# Designing a minibinder against a Rieske protein

A tryptophan, set in a loop between a proline and a histidine, marks this site on a Rieske (2Fe-2S) protein from Gammaproteobacteria. All structures here are modeled, so every effect on binding is a prediction rather than a measurement.

Target sequence: MKVQAARVDDIAEGTSKCVKLDGLRILLVKEKGEIFALENKCPHFGLSMEKGPISNGNITCPWHGSSFDVKTGANVDWVNSVAGIALPRWSQKLVAMGKEPQAVRTFPVTVENGSVFVNTA

Starting binder: SKLRRRFVRLIRKIIRNGLGPITEREQAMAIHIIPRAGDDDNDEALEEMLEALEEFEEIVEDEAVRRFLRFLKRVIRRILRARHHQ

Backbone model:
């Protein structure tokens, strides 16, 4: 059940592209020439990670600063800012709103003839 | 917009009751509404919220609440600035 999602050349190195596949918002990430696919839904508040910086194999949600390994979806850091502005100490627990660290869903990717395919099953 | 009206209601409760346990929910929700408006690309709502915060800051005497309002303004300005440079 793989679905054609994008062309490799449509995604610049160190950036991401959001596509909609089978009712899912999928974030395609290009890191060191490889393409990874994650659900474009931060597990904190469900907001888009599309504008989040990508560095050292991690994507950081731009809204509250949670970061995830782009290959595995594993959580690296959790809720530390609002829109890039560090949280005041009194607000750190408030902004988490009781949500514990969680991973992001990832999807298998294959690249064939310059086209990116994502398995959404 | 609905987000702006909800935001303003939350801020009024915080101004009335101060920062602390009584308003923890309103504090958290007010902080959350800003990224939601940003994620929706709703610059009009963000600008209206910023304007409201500036007005509230003029009348608030509690320094902790004033610092909270300034923090919210910084967050909104950061989001709006980032979109201008896209």
């Amino acid at each position: 059940m793989k679905v054609q999602a994008a062309r490799v050349d449509d995604i610049a190195e160190g950036t991401s592209k959001c596509v909609k596949l089978d009712g899912l918002r999928i974030l395609l990430v290009k890191e060191k020439g490889e393409i990874f696919a994650l659900e474009n839904k931060c597990p904190h508040f469900g907001l888009s990670m599309e504008k989040g910086p990508i560095s050292n194999g991690n994507i950081t949600c731009p809204w509250h600063g949670s970061s995830f390994d782009v290959k595995t979806g594993a959580n690296v850091d959790w809720v530390n800012s609002v829109a890039g502005i560090a949280l005041p100490r009194w607000s750190q627990k408030l902004v988490a709103m009781g949500k514990e660290p969680q991973a992001v869903r990832t999807f298998p990717v294959t690249v064939e003839n310059g086209s990116v395919f994502v398995n959404t099953a | 917009s609905k987000l702006r009206r909800r935001f303003v209601r939350l801020i009024r409760k915080i101004i009335r009751n101060g920062l602390g346990p009584i308003t923890e929910r309103e504090q958290a929700m007010a902080i959350h509404i800003i990224p939601r408006a940003g994620d929706d690309d709703n610059d009009e709502a963000l600008e209206e919220m910023l304007e409201a915060l500036e007005e509230f800051e003029e009348i608030v005497e509690d320094e902790a609440v004033r610092r909270f309002l300034r923090f919210l303004k910084r967050v909104i300005r950061r989001i709006l600035r980032a979109r201008h440079h896209q």

Each round mutates the reference, meaning the best design so far. Mutations always refer to the binder.

Round 1. The starting binder has no reliable placement on the target, so its contacts are unknown. What do D39E in helix 2 and F68V in helix 4 do? Prediction: The pair is deleterious. Lengthening an acid and shrinking an aromatic side chain leave the binder unplaced, with no contacts to explain the decline.

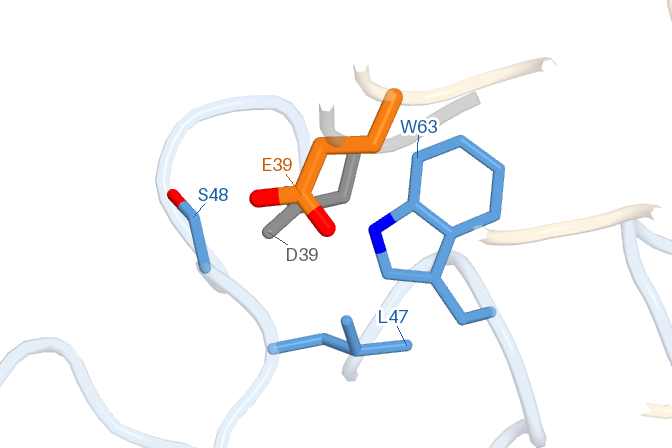
D39E beside target L47, S48 and W63, with the old side chain gray, the new one orange and target residues blue. Only one of the repeated predictions is pictured each time, with dashes for its possible hydrogen bonds; the text follows the consensus of the predictions, so the two can differ.

Round 2. How does the binder fare with H32L and D39H, both in helix 2 and without known partners? Prediction: It scores below the reference. Adding a hydrophobic side chain and removing a negative charge yield no settled pose, so the cause is unclear.

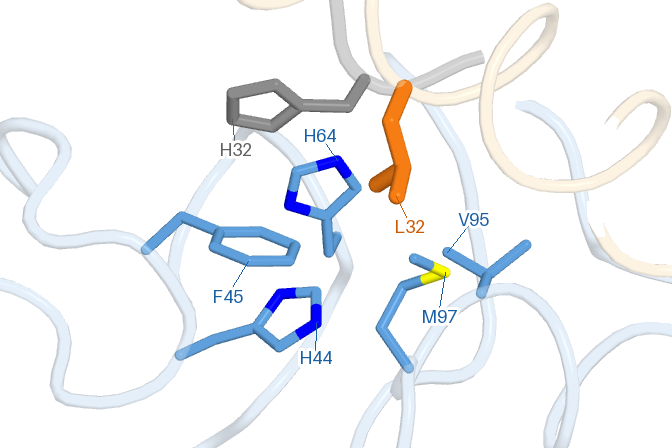
H32L with target H44, F45, H64, V95 and M97.

Round 3. What follows from I31M in helix 2, F71K in helix 4 and Q86W at the tail, again with no known contacts? Prediction: The variant is expected to bind worse, and the start remains the reference. Lysine may spoil hydrophobic packing, but there is no dependable interface to inspect.

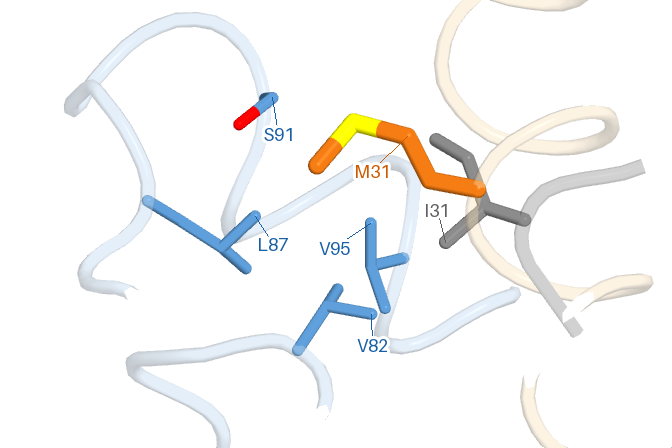
I31M with target V82, L87, S91 and V95.

Round 4. What happens when H32L, P35S and D39H are combined in helix 2 of the unplaced binder? Prediction: Modeled affinity rises, and this becomes the reference. L32 rests against target F45, H64 and M97, while S35 hydrogen-bonds to target H64. H39 meets target L47, S48 and W63 and hydrogen-bonds to the S48 backbone. Only P35S separates this variant from round 2, so serine makes the difference in this background. It probably relieves a proline distortion of the helix while supplying a small polar partner for the target histidine.

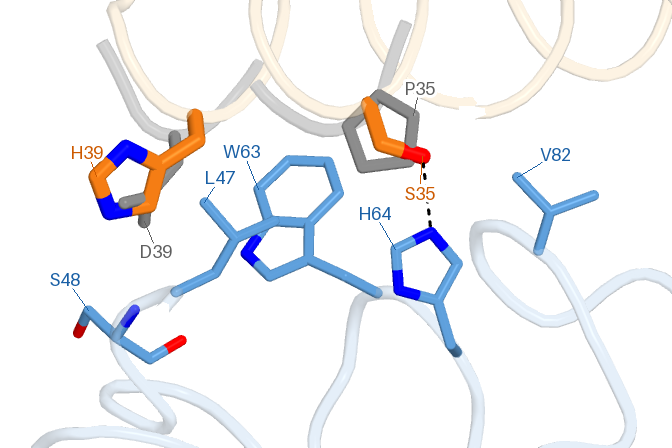
D39H and P35S with target L47, S48, W63, H64 and V82.

Round 5. Binder A28 in helix 2 touches target L94, and V75 in helix 4 touches target V82 and I85. What is the effect of A28V with V75F? Prediction: The pair is strongly deleterious. The binder loses its defined position, perhaps because one or both larger side chains crowd a close hydrophobic fit.

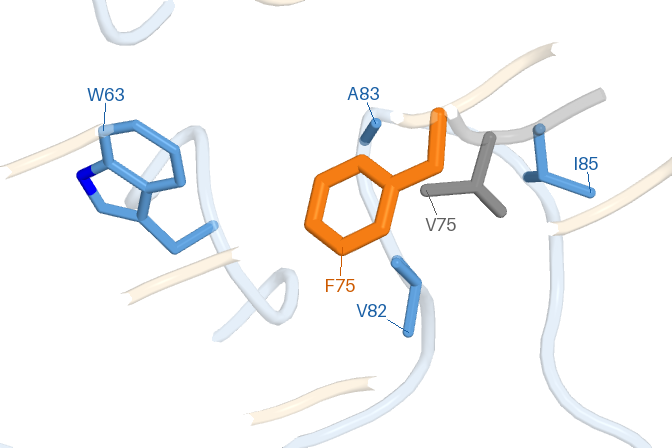
V75F with target W63, V82, A83 and I85.

Round 6. Binder S35 hydrogen-bonds to target H64, and H39 lies against target L47, S48 and W63. How do the reversions S35P and H39D compare? Prediction: They score far below the reference, and the pose becomes uncertain. Proline lacks the hydroxyl and aspartate lacks the ring, and the retained L32 appears insufficient by itself.

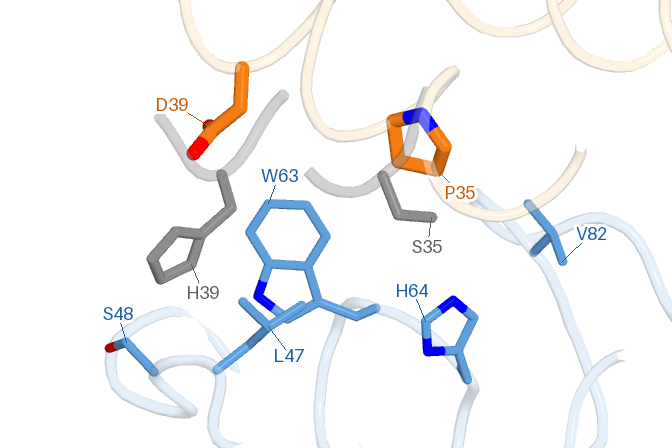
S35P and H39D with target L47, S48, W63, H64 and V82.

Round 7. In helix 2, L32 contacts target F45, H64 and M97, and G38 grazes target W63. R74 in helix 4 leans on target I85. What do L32F, G38E and R74K bring? Prediction: Computed affinity falls steeply, and no clear binding mode remains. Extra bulk at 32 or 38 could push helix 2 away, though no mutation is tested alone.

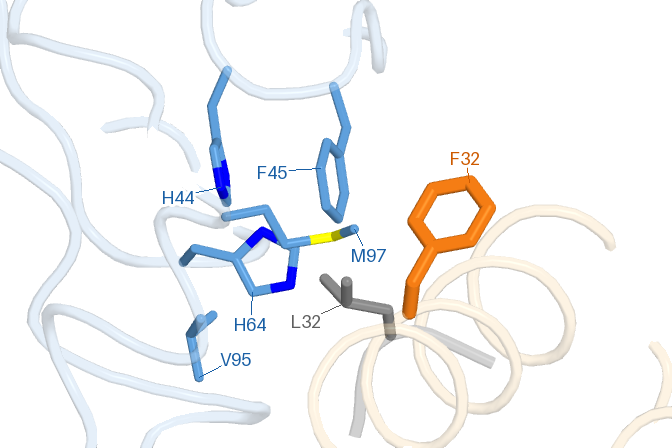
L32F with target H44, F45, H64, V95 and M97.

Round 8. Along helix 2, Q27 touches target W90, A28 touches target L94, and H39 engages target L47, S48 and W63. What comes of Q27D, A28M and H39V? Prediction: They are expected to impair binding severely, leaving the placement unresolved. A charge beside tryptophan, crowding at 28 and loss of the histidine hydrogen bond are all plausible causes.

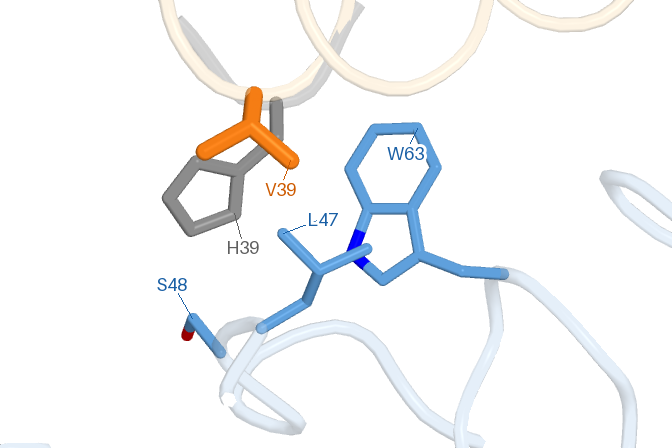
H39V with target L47, S48 and W63.

Round 9. Binder I31 sits against target V82 and V95, and R74 against target I85. How do I31R and R74M affect binding? Prediction: The variant scores well below the reference and cannot be placed reliably. Burying a charge between valines is the likelier problem, although methionine at 74 may contribute.

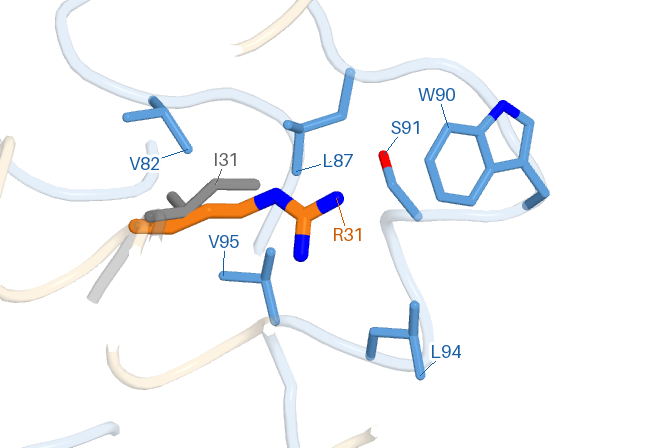
I31R with target V82, L87, W90, S91, L94 and V95.

Round 10. Binder S35 and H39 hydrogen-bond to target H64 and S48, respectively, while V75 contacts target V82 and I85. What results from S35Y, H39V and V75W? Prediction: Modeled binding is much worse, with no convincing pose. Large rings may not fit where small residues sit, and a valine side chain cannot hydrogen-bond.

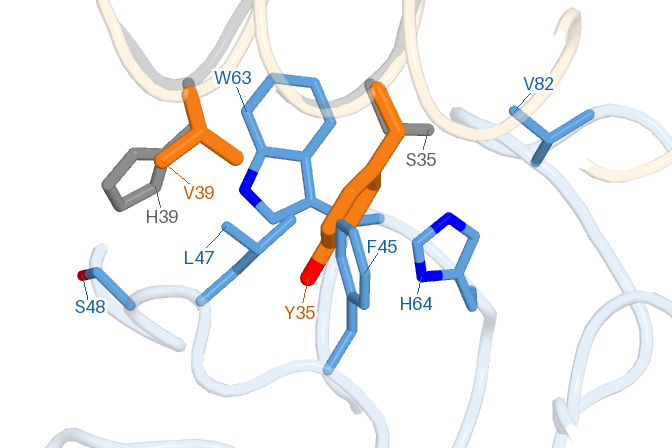
S35Y and H39V, laid onto the earlier design's pose, with target F45, L47, S48, W63, H64 and V82.

Round 11. Binder A82 and R83, late in helix 4, have no consistent target partners. What do A82R and R83H do? Prediction: The pair is beneficial and joins the round 4 mutations in the reference. R82 lies against target A83 and hydrogen-bonds to its backbone, while binder H83 makes no lasting contact. Arginine's reach and hydrogen-bond donors suit an exposed loop backbone and may explain the gain, though its effect is not isolated.

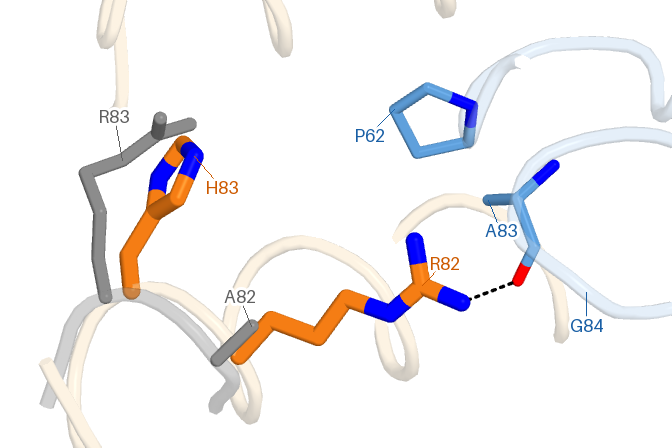
A82R and R83H with target P62, A83 and G84.

Round 12. Binder S35 still bonds to target H64, and H39 to the backbone of target S48. How do S35A and H39D fare? Prediction: Computed affinity drops sharply, and the pose is no longer trustworthy. Alanine suits a helix, so avoiding proline seems insufficient. The missing hydroxyl, the replacement of a ring by an acid, or both may be responsible.

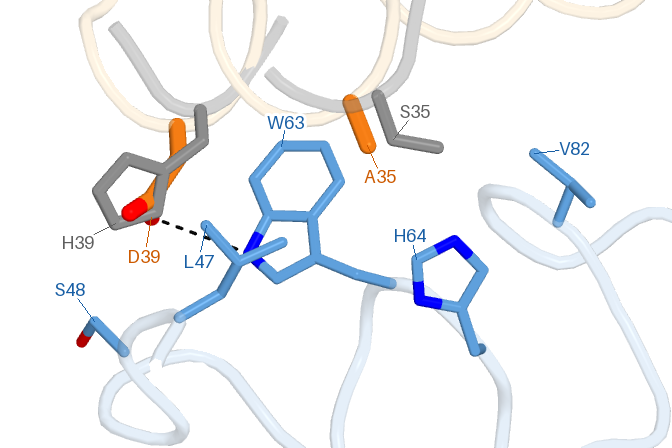
H39D and S35A with target L47, S48, W63, H64 and V82.

Round 13. Binder I15 in helix 1 and the loop residues L19 and D41 make no persistent target contacts. What follows from I15V, L19M and D41L? Prediction: The variant is expected to bind far better and becomes the reference. M19 reaches target W90, while V15 and L41 find no regular partners. Elsewhere, Q27 regains contact with target W90, R78 settles against target A83, and R82 adds a hydrogen bond to the backbone of target P62. Flexible, sulfur-containing methionine plausibly suits the indole ring, but the other mutations may help by adjusting the fold.

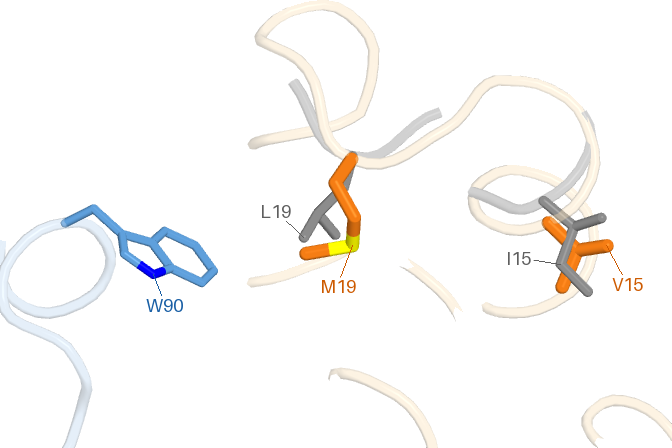
L19M and I15V with target W90.

Round 14. Binder F71 covers target V82, I85 and P88, while Q86 only brushes target K51. What is the effect of F71L with Q86I? Prediction: The pair is highly deleterious, and the binder's placement becomes doubtful. Leucine may be too small to replace the broad ring on this hydrophobic loop, though the tail mutation cannot be excluded.

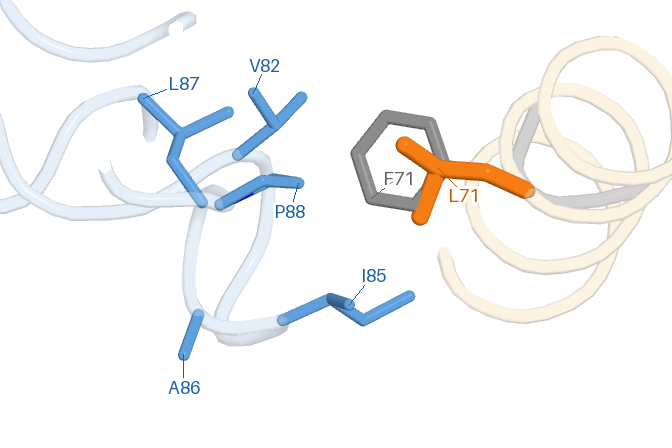
F71L with target V82, I85, A86, L87 and P88.

Round 15. Binder L32 now contacts target F45, V95 and M97, F68 skims target W90, and R82 bonds to the backbones of target P62 and A83. What happens with L32I, F68S and R82K? Prediction: They greatly impair modeled binding, although a pose survives. I32 keeps only target F45, S68 has no stable partner, and K82 just grazes target A83. Binder E24 and R78 also lose their packing against target L94 and A83, respectively. Leucine's shape and arginine's forked tip probably matter beyond hydrophobicity and charge, and losing F68 may loosen the fold.

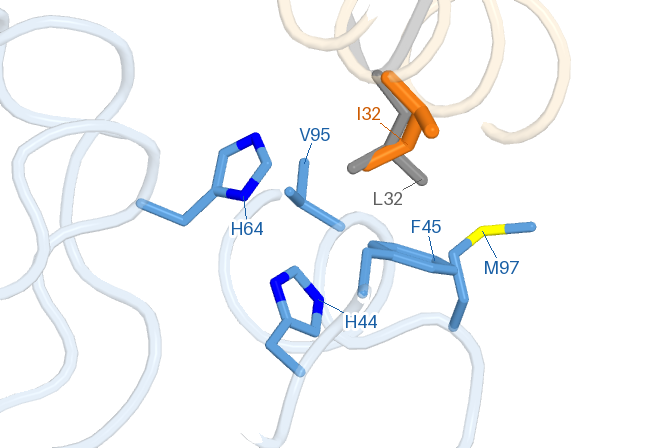
L32I with target H44, F45, H64, V95 and M97.

Round 16. With F71 against target V82, I85 and P88, and R82 bonded to target P62 and A83, what do F71E and R82I do? Prediction: The variant scores far below the reference and has no well-defined pose. The likely costs are an acid facing a nonpolar patch and an isoleucine unable to replace arginine's hydrogen bonds.

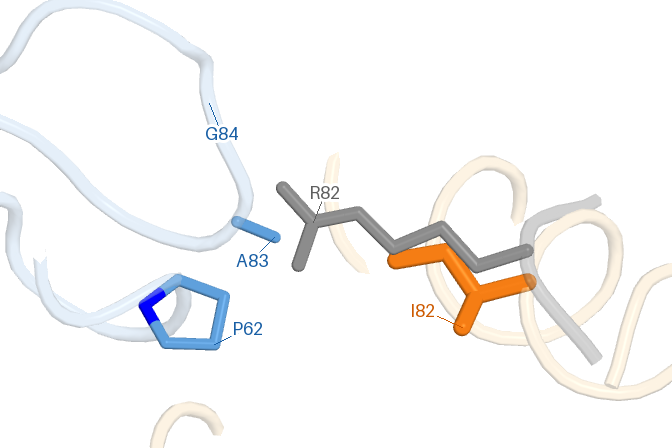
R82I, laid onto the earlier design's pose, with target P62, A83 and G84.

The best design comes from round 13 and carries I15V, L19M, H32L, P35S, D39H, D41L, A82R and R83H. It is predicted to bind far better than the start, through a confidently modeled interface.

Final binder: SKLRRRFVRLIRKIVRNGMGPITEREQAMAILIISRAGHDLNDEALEEMLEALEEFEEIVEDEAVRRFLRFLKRVIRRILRRHHHQ

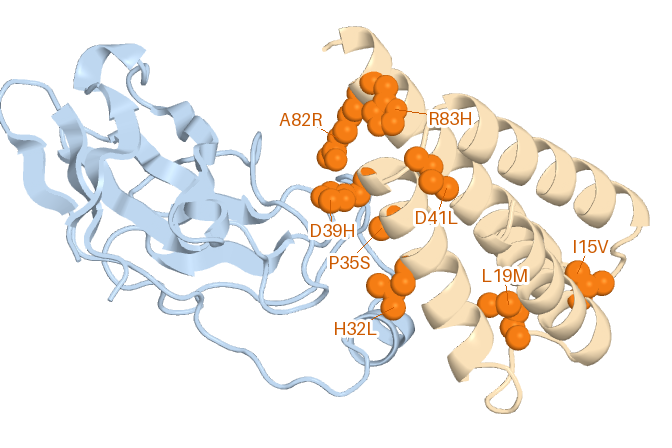
The final complex, with the target pale blue, the binder pale orange and side chains that differ from the start as orange spheres.

The predictions favor a binder that combines closely fitted hydrophobic packing with hydrogen bonds to the target's loops. On helix 2, they favor a small residue at 28 against target L94, a nonpolar one at 31 against target V82 and V95, and leucine at 32 against target F45, V95 and M97. Serine at 35, facing target H64, has the most direct support. Beside it, binder R36 bonds to the backbone of target F45, and histidine at 39 offers both a ring for target W63 and a hydrogen bond for target S48.

On helix 4, they favor phenylalanine at 71 and compact valine at 75 against the target loop spanning V82 to P88, with arginines at 78 and 82 reaching target backbone. Methionine at 19 extends the interface at target W90. Because the mutations come in groups, most individual preferences remain inferences. On that basis, the predictions argue against proline at 35, an acid or valine at 39, charge at 31 or 71, and added bulk at 28, 32, 35 or 75.